# Side-chain replacements in a nanobody designed against a ParE-like toxin

The target is a bacterial ParE-like toxin domain-containing protein.

Target sequence: MKHLTLPRFWQCYHQLPKEIQALADKNYELLKVDPYHPSLHFKKVGRRKQLQSVRVGDSYRALGVEKSEGIVWFWIGTHGDYDAILAQK

Starting nanobody, numbered sequentially rather than by an antibody scheme: EVQLVESGGGVVQPGGSLRLSCAASGFTLSDYLMYWYRQAAGIERELIARIYPDGSTKYVDSVKGRFTISRDNSENTMYLQMNSLRAEDTGLYYCAKFNLEDEEDFDWIWGQGTLVTVSS

A model of the two together, with the target as the first chain:
């Protein structure tokens, strides 16, 4: 399974605390080699098709979409923002 | 035809105040997590404040106590009240939402920005 990131993911990423950026980096490497590692909580989310979620520590989440070329990660942010985004129409 | 239009920017002395507006069209503003960002010259856009659908708000530390985000749902408009302005607050101010509804376009929707200049 291939993992890609969009420019907009990095816009979100650079707004994170530095320690969370470092944890996101570690989780990305883990996602590439052991995607079902329990700490990642890598799963489908939302009511709409093909959204994928990974935890970044207790309070942060990343979102991706499954495409033919793999999973394209487009957002990272707080758990609260994640909940609000997933609840949007 | 989702659009965001910022207004209210201008030139102000340190310690002064400005109120920015973000008029939304093509969607109901109160259904979405809405953001204020700013961008100083040569720097990436910086998140400064957000308002959740339930009306709760969050701020970055550099603006807490000085900036207040609010909205008027009858006007479909969000506001940023900026008090005790400092030179480092100078920049182009954007309102934004994250677009998740278009399967092919997971991107930010931005306004054009409104310029705030704090100088003596």

All structures and binding effects described here are computed, and none has been checked by experiment.

## CDR1 and the target's C-terminal tail

Step 1 makes the replacement D31->Y in CDR1, where the aspartate only grazes target Q88 and K89. Predicted affinity is about the same, and the starting design remains the running best. The tyrosine lies just as loosely against both residues, which suggests that its ring finds no surface to settle on.

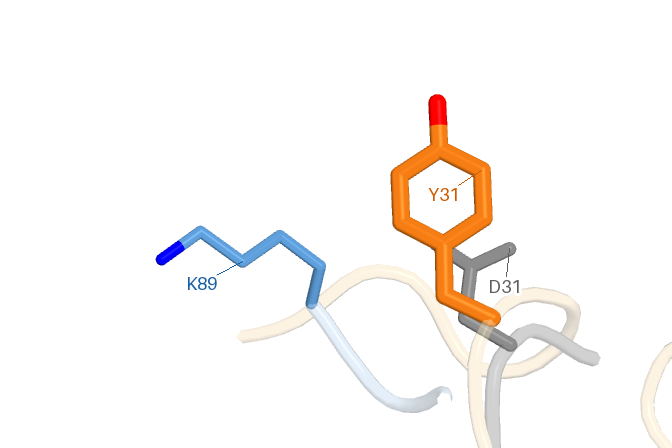
D31->Y near target K89, with the old side chain in gray, the new one in orange and the target in blue. Here and below, any dashes link polar atoms that lie close in one sampled model; only those that persist from model to model count as bonds in the text.

Step 2 tries D31->E, lengthening that same lightly engaged side chain while keeping its charge. The calculation has no real preference between the two. The glutamate brushes target Q88 and forms no salt bridge with K89, so the extra reach appears to go unused.

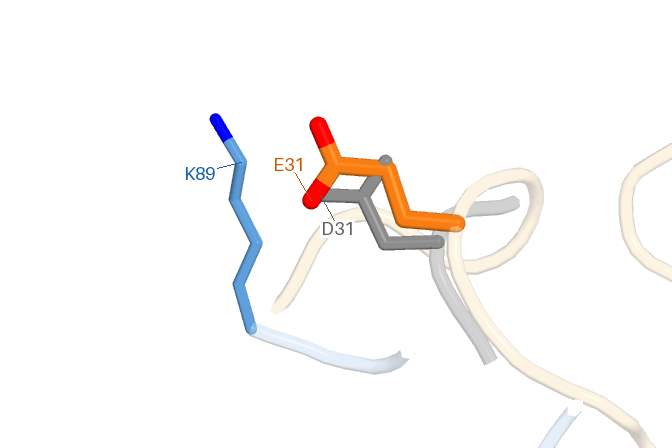
D31->E shown with target K89.

Step 3, Y32->F, removes the hydroxyl from a CDR1 ring that rests on target Q88. The variant scores level with the running best. Phenylalanine rests on Q88 too, implying that the ring is enough for this contact.

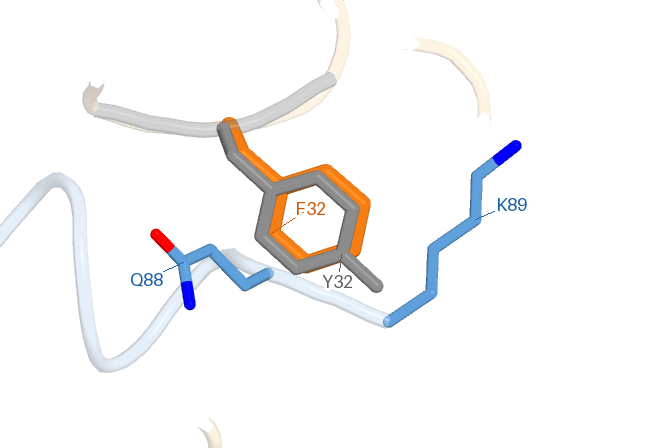
Y32->F beside target Q88 and K89.

## CDR3 and CDR2 around target F74 and D81

Step 4 is L100->Y in CDR3. The leucine sits against a hydrophobic patch formed by target strand residues L51 and F74 and helix residue I85. Computed binding goes down. The variant cannot be placed reliably on the target, so its contacts are unknown; a longer, rigid side chain with a polar tip may fit poorly in the space that leucine fills.

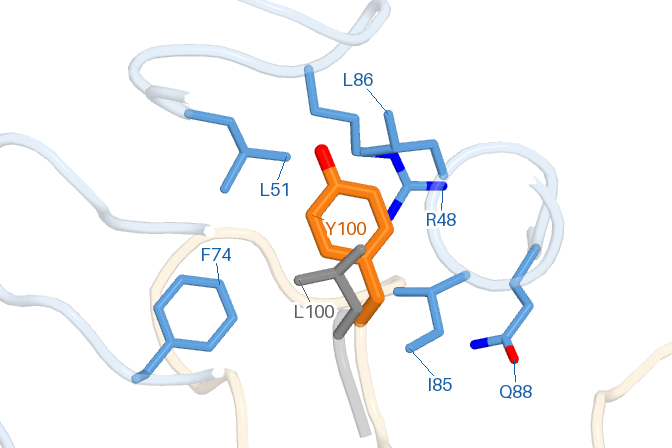
L100->Y laid onto the earlier design's pose, among target R48, L51, F74, I85, L86 and Q88.

Step 5 makes Y52->S in CDR2, where the tyrosine hydrogen-bonds to target D81 and lies against D81 and A84 on a helix. This replacement is expected to hurt. No dependable binding arrangement emerges. Serine keeps a hydroxyl, but it is probably too short to reach the aspartate or cover the helix as the ring does.

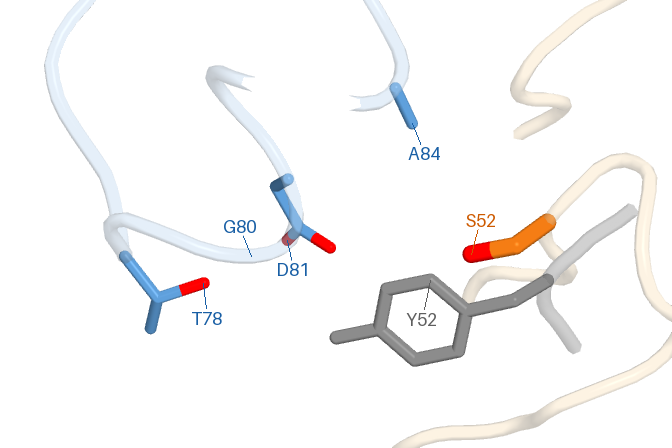
Y52->S with target T78, G80, D81 and A84.

Step 6 tests E103->H at a CDR3 residue whose backbone hydrogen-bonds to target K67. Predicted affinity is essentially unchanged, and the glutamate stays. Histidine makes no persistent contact with the target, so that bond seems to contribute little.

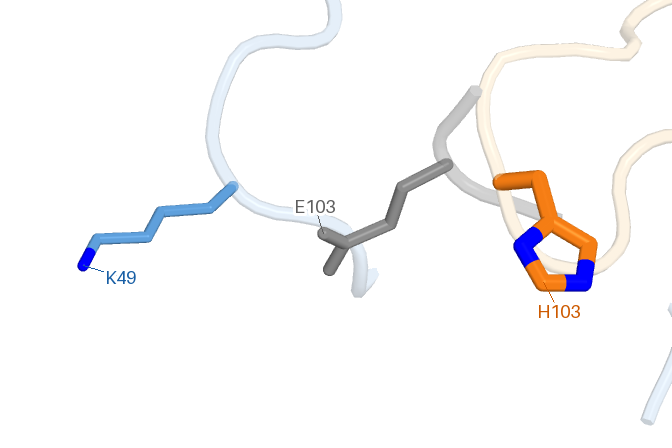
E103->H shown with target K49.

Step 7, R50->H, changes the CDR2 arginine that lies against target D81 and forms a salt bridge with it. The variant scores below the running best, which is still the starting design. Its position on the target is uncertain. Histidine is shorter and mostly uncharged at neutral pH, making loss of the charge pair a likely cause.

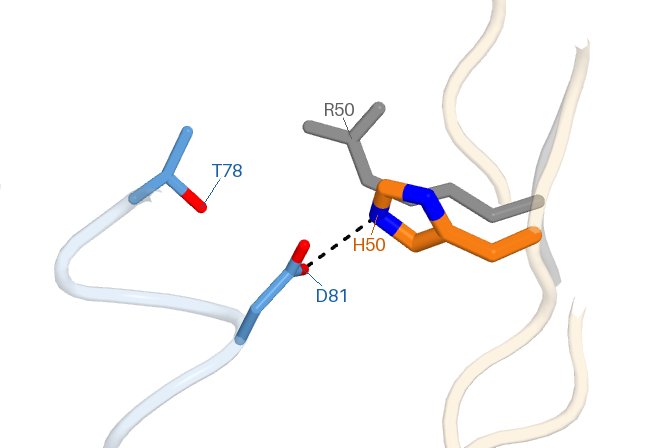
R50->H near target T78 and D81.

## CDR3 between the target's strands and R8

Step 8 is F106->P in CDR3. The phenylalanine contacts target strand residues V65 and F74, and its backbone hydrogen-bonds to target R8. Predicted affinity is higher, and this variant becomes the running best. Proline preserves those contacts, while binder E103 now lies against target G46 and L51 and hydrogen-bonds to the backbone of target R47. Because proline restricts the backbone, it may hold the loop in a suitable shape while still offering a nonpolar surface.

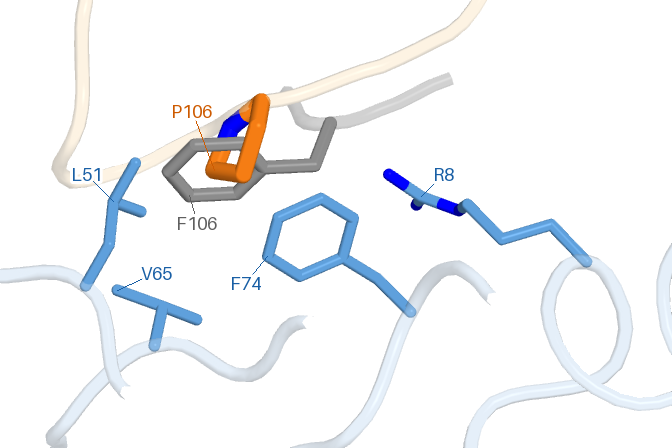
F106->P among target R8, L51, V65 and F74.

Step 9 keeps P106 and tries W108->L, also in CDR3. In the running best, the tryptophan makes only glancing contact with target R8, C12 and W75. Computed binding holds about steady, so W108 is retained. Leucine and binder W110 both settle against target R8, but binder L100 loses contact with target L51 and F74, and binder R45 loses its backbone hydrogen bond to target Q15. These gains and losses may roughly cancel.

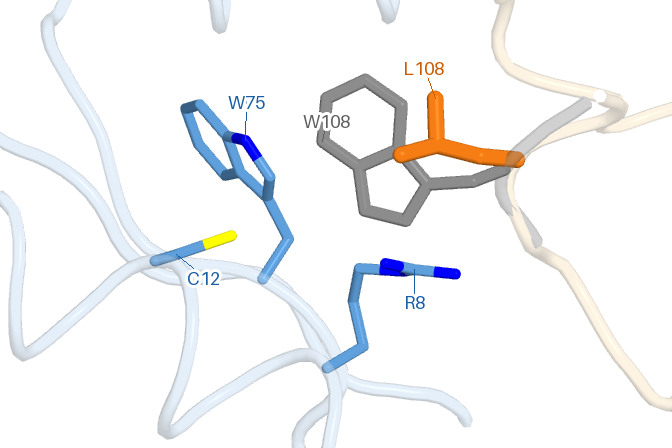
W108->L with target R8, C12 and W75.

## CDR1 against the target's D81 helix

Step 10 makes L33->Y in CDR1, where the leucine rests on target D81 and A84. The calculation strongly disfavors it. There is no trustworthy model of the resulting complex. One plausible reading is that this position sits too close to the helix to accommodate tyrosine, and that crowding also disturbs the nearby CDR2 contacts with D81.

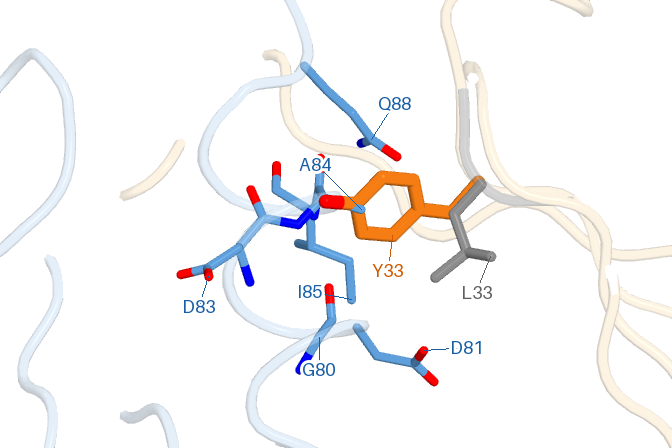
L33->Y laid onto the earlier design's pose, with target G80, D81, D83, A84, I85 and Q88.

Step 11, Y35->G, removes a CDR1 side chain that just brushes target D81 and I85. Predicted affinity is lower. Glycine has no lasting contact with the target, and in CDR3, F98 comes away from target W75 and L100 from target F74. The tyrosine may therefore support CDR3 from within the nanobody, a role that its slight direct contact would not reveal.

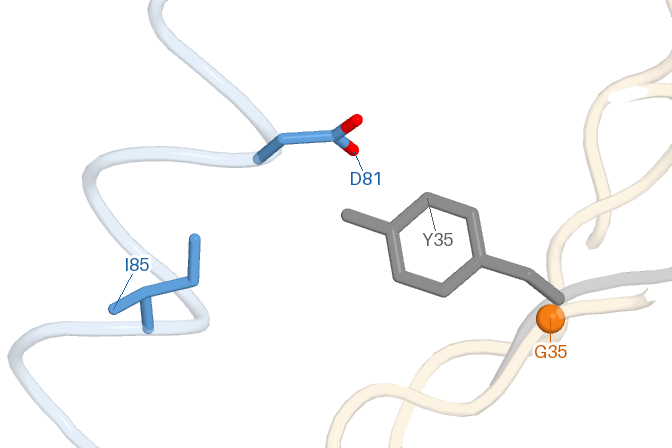
Y35->G near target D81 and I85.

## CDR3 across target W75 and the R47 loop

Step 12 is F98->I in CDR3. The phenylalanine lies against target F74, W75 and I85, with a backbone hydrogen bond to target Q88. Computed binding goes up, and I98 joins P106 in the running best.

Isoleucine keeps the same partners. Elsewhere, binder W108 gains a hydrogen bond to the backbone of target F74, and binder framework residue E44 contacts target Q11 and hydrogen-bonds to target H14. Binder R45 loses its bond to target Q15, and binder E103 its contacts with target G46 and R47. The smaller, branched side chain may let the surrounding interface seat more comfortably.

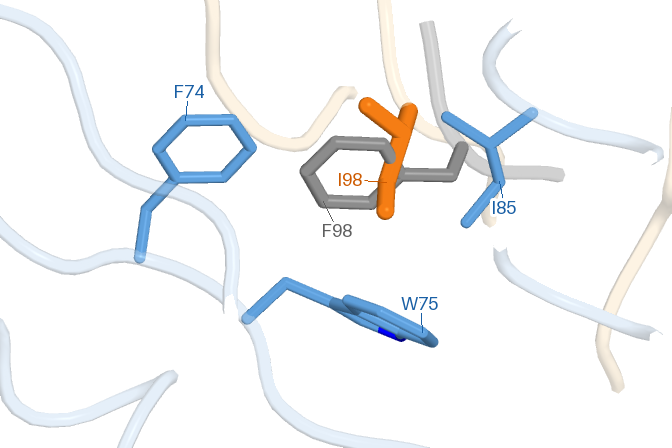
F98->I against target F74, W75 and I85.

Step 13 tries W108->P. The tryptophan now rests on target R8, C12 and W75 and hydrogen-bonds to the backbone of target F74. The variant scores far below the running best, and its placement is unresolved. Proline can supply neither the broad ring nor its hydrogen-bond donor, and it may distort the backbone here. The earlier tolerance of leucine could reflect both its ordinary backbone and the lighter engagement of W108 at that stage.

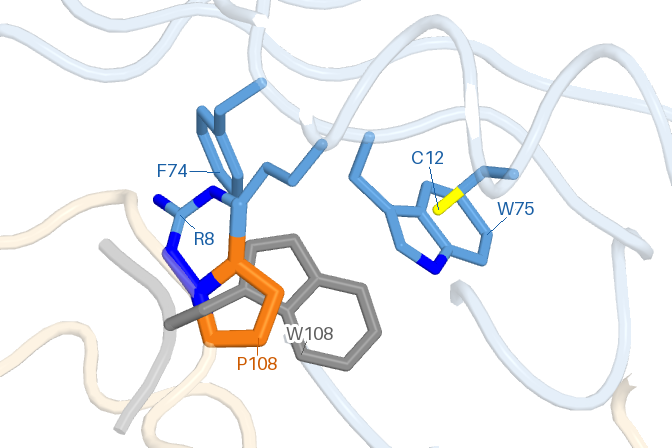
W108->P among target R8, C12, F74 and W75.

Step 14 makes E101->Y at a CDR3 glutamate that only skims target R48 and K89. Predicted affinity is much higher, and the running best now carries Y101 along with I98 and P106.

The tyrosine lies against target R47, R48 and Q88 and hydrogen-bonds to the backbones of target R47 and L86. Binder D31 gains contact with target K89, binder Y32 bonds to that lysine's backbone, and binder L100 reaches target L86. Contacts of binder I98 with target F74 and binder E103 with target R48 are lost. Although an acid looks suited to these basic surroundings, the tyrosine probably does more by bridging the target's loop and its C-terminal end.

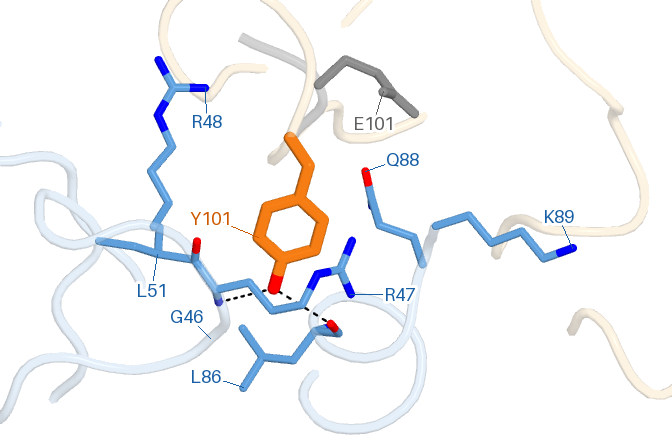
E101->Y with target G46, R47, R48, L51, L86, Q88 and K89.

Step 15, W108->Y, puts a smaller aromatic in place of the tryptophan, which still contacts target R8, C12 and W75 and bonds to the backbone of target F74. The replacement is expected to hurt, and W108 stays. Tyrosine touches the same side chains but hydrogen-bonds to W75 instead. Binder L100 loses its packing and backbone bond with target Q88, and binder P106 leaves target L51. The altered bond geometry may shift CDR3 enough to loosen these other contacts.

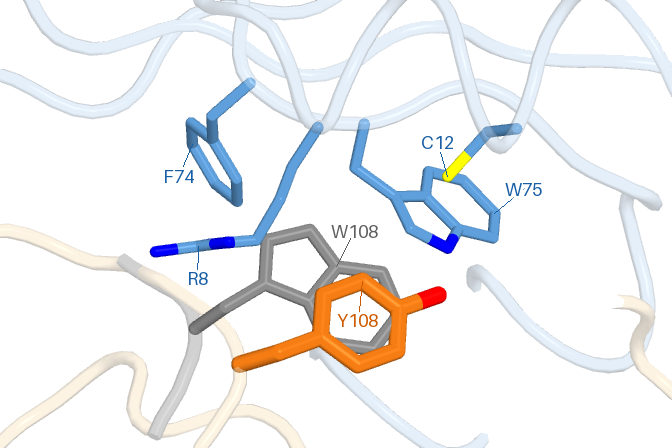
W108->Y beside target R8, C12, F74 and W75.

Step 16 is D102->E, at a CDR3 residue that hydrogen-bonds to target R48 through its backbone. The variant scores about even with the running best, which keeps D102. Glutamate makes the same bond, consistent with a contact that does not depend on side-chain length.

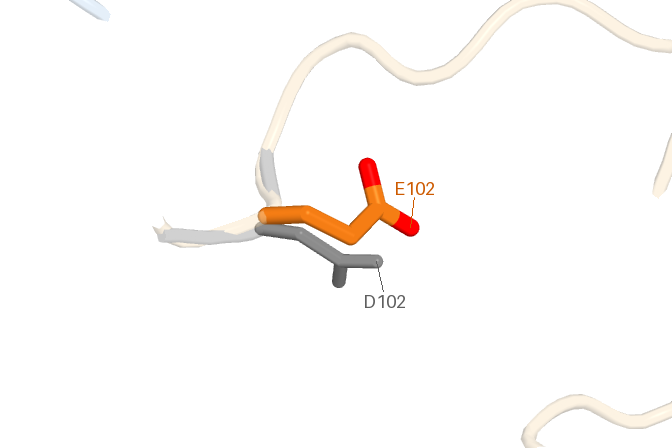
D102->E, with no target residue close enough to be drawn.

## The interface as a whole

The best design overall combines F98->I, E101->Y and F106->P, and its predicted affinity is far higher than that of the starting nanobody.

Final sequence: EVQLVESGGGVVQPGGSLRLSCAASGFTLSDYLMYWYRQAAGIERELIARIYPDGSTKYVDSVKGRFTISRDNSENTMYLQMNSLRAEDTGLYYCAKINLYDEEDPDWIWGQGTLVTVSS

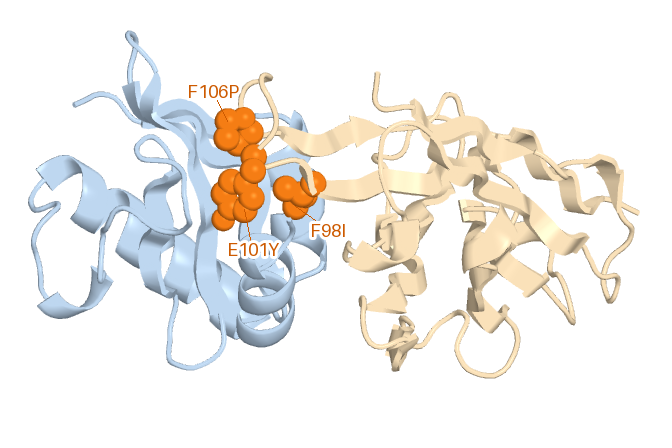
The final complex, with the target in pale blue, the binder in pale orange and side chains that differ from the start as orange spheres.

The predictions favor a binder whose CDR3 covers the target's hydrophobic surface of L51, V65, F74, W75 and I85 with compact nonpolar side chains: isoleucine at 98, leucine at 100 and proline at 106. Alongside these, they favor aromatics that both pack and hydrogen-bond to the target backbone, with binder Y101 reaching target R47 and L86, and binder W108 reaching target F74.

At the target's D81 helix, the preferred binder residues are a long, positively charged R50, a hydrogen-bonding aromatic Y52 and a modestly sized hydrophobic L33, with Y35 as a likely support for CDR3. In the final model, binder D105 and D107 also form salt bridges with target K67 and R8 respectively, and framework E44 and L47 bond to target H14 and Q15, although no step varies these positions.

The calculations argue against tyrosine at binder positions 33 and 100, histidine at 50, stripping the rings from 35 or 52, and proline or tyrosine at 108. They are largely indifferent to the replacements tried at 31, 32, 102 and 103, where the contact is slight, runs through the backbone or survives the change.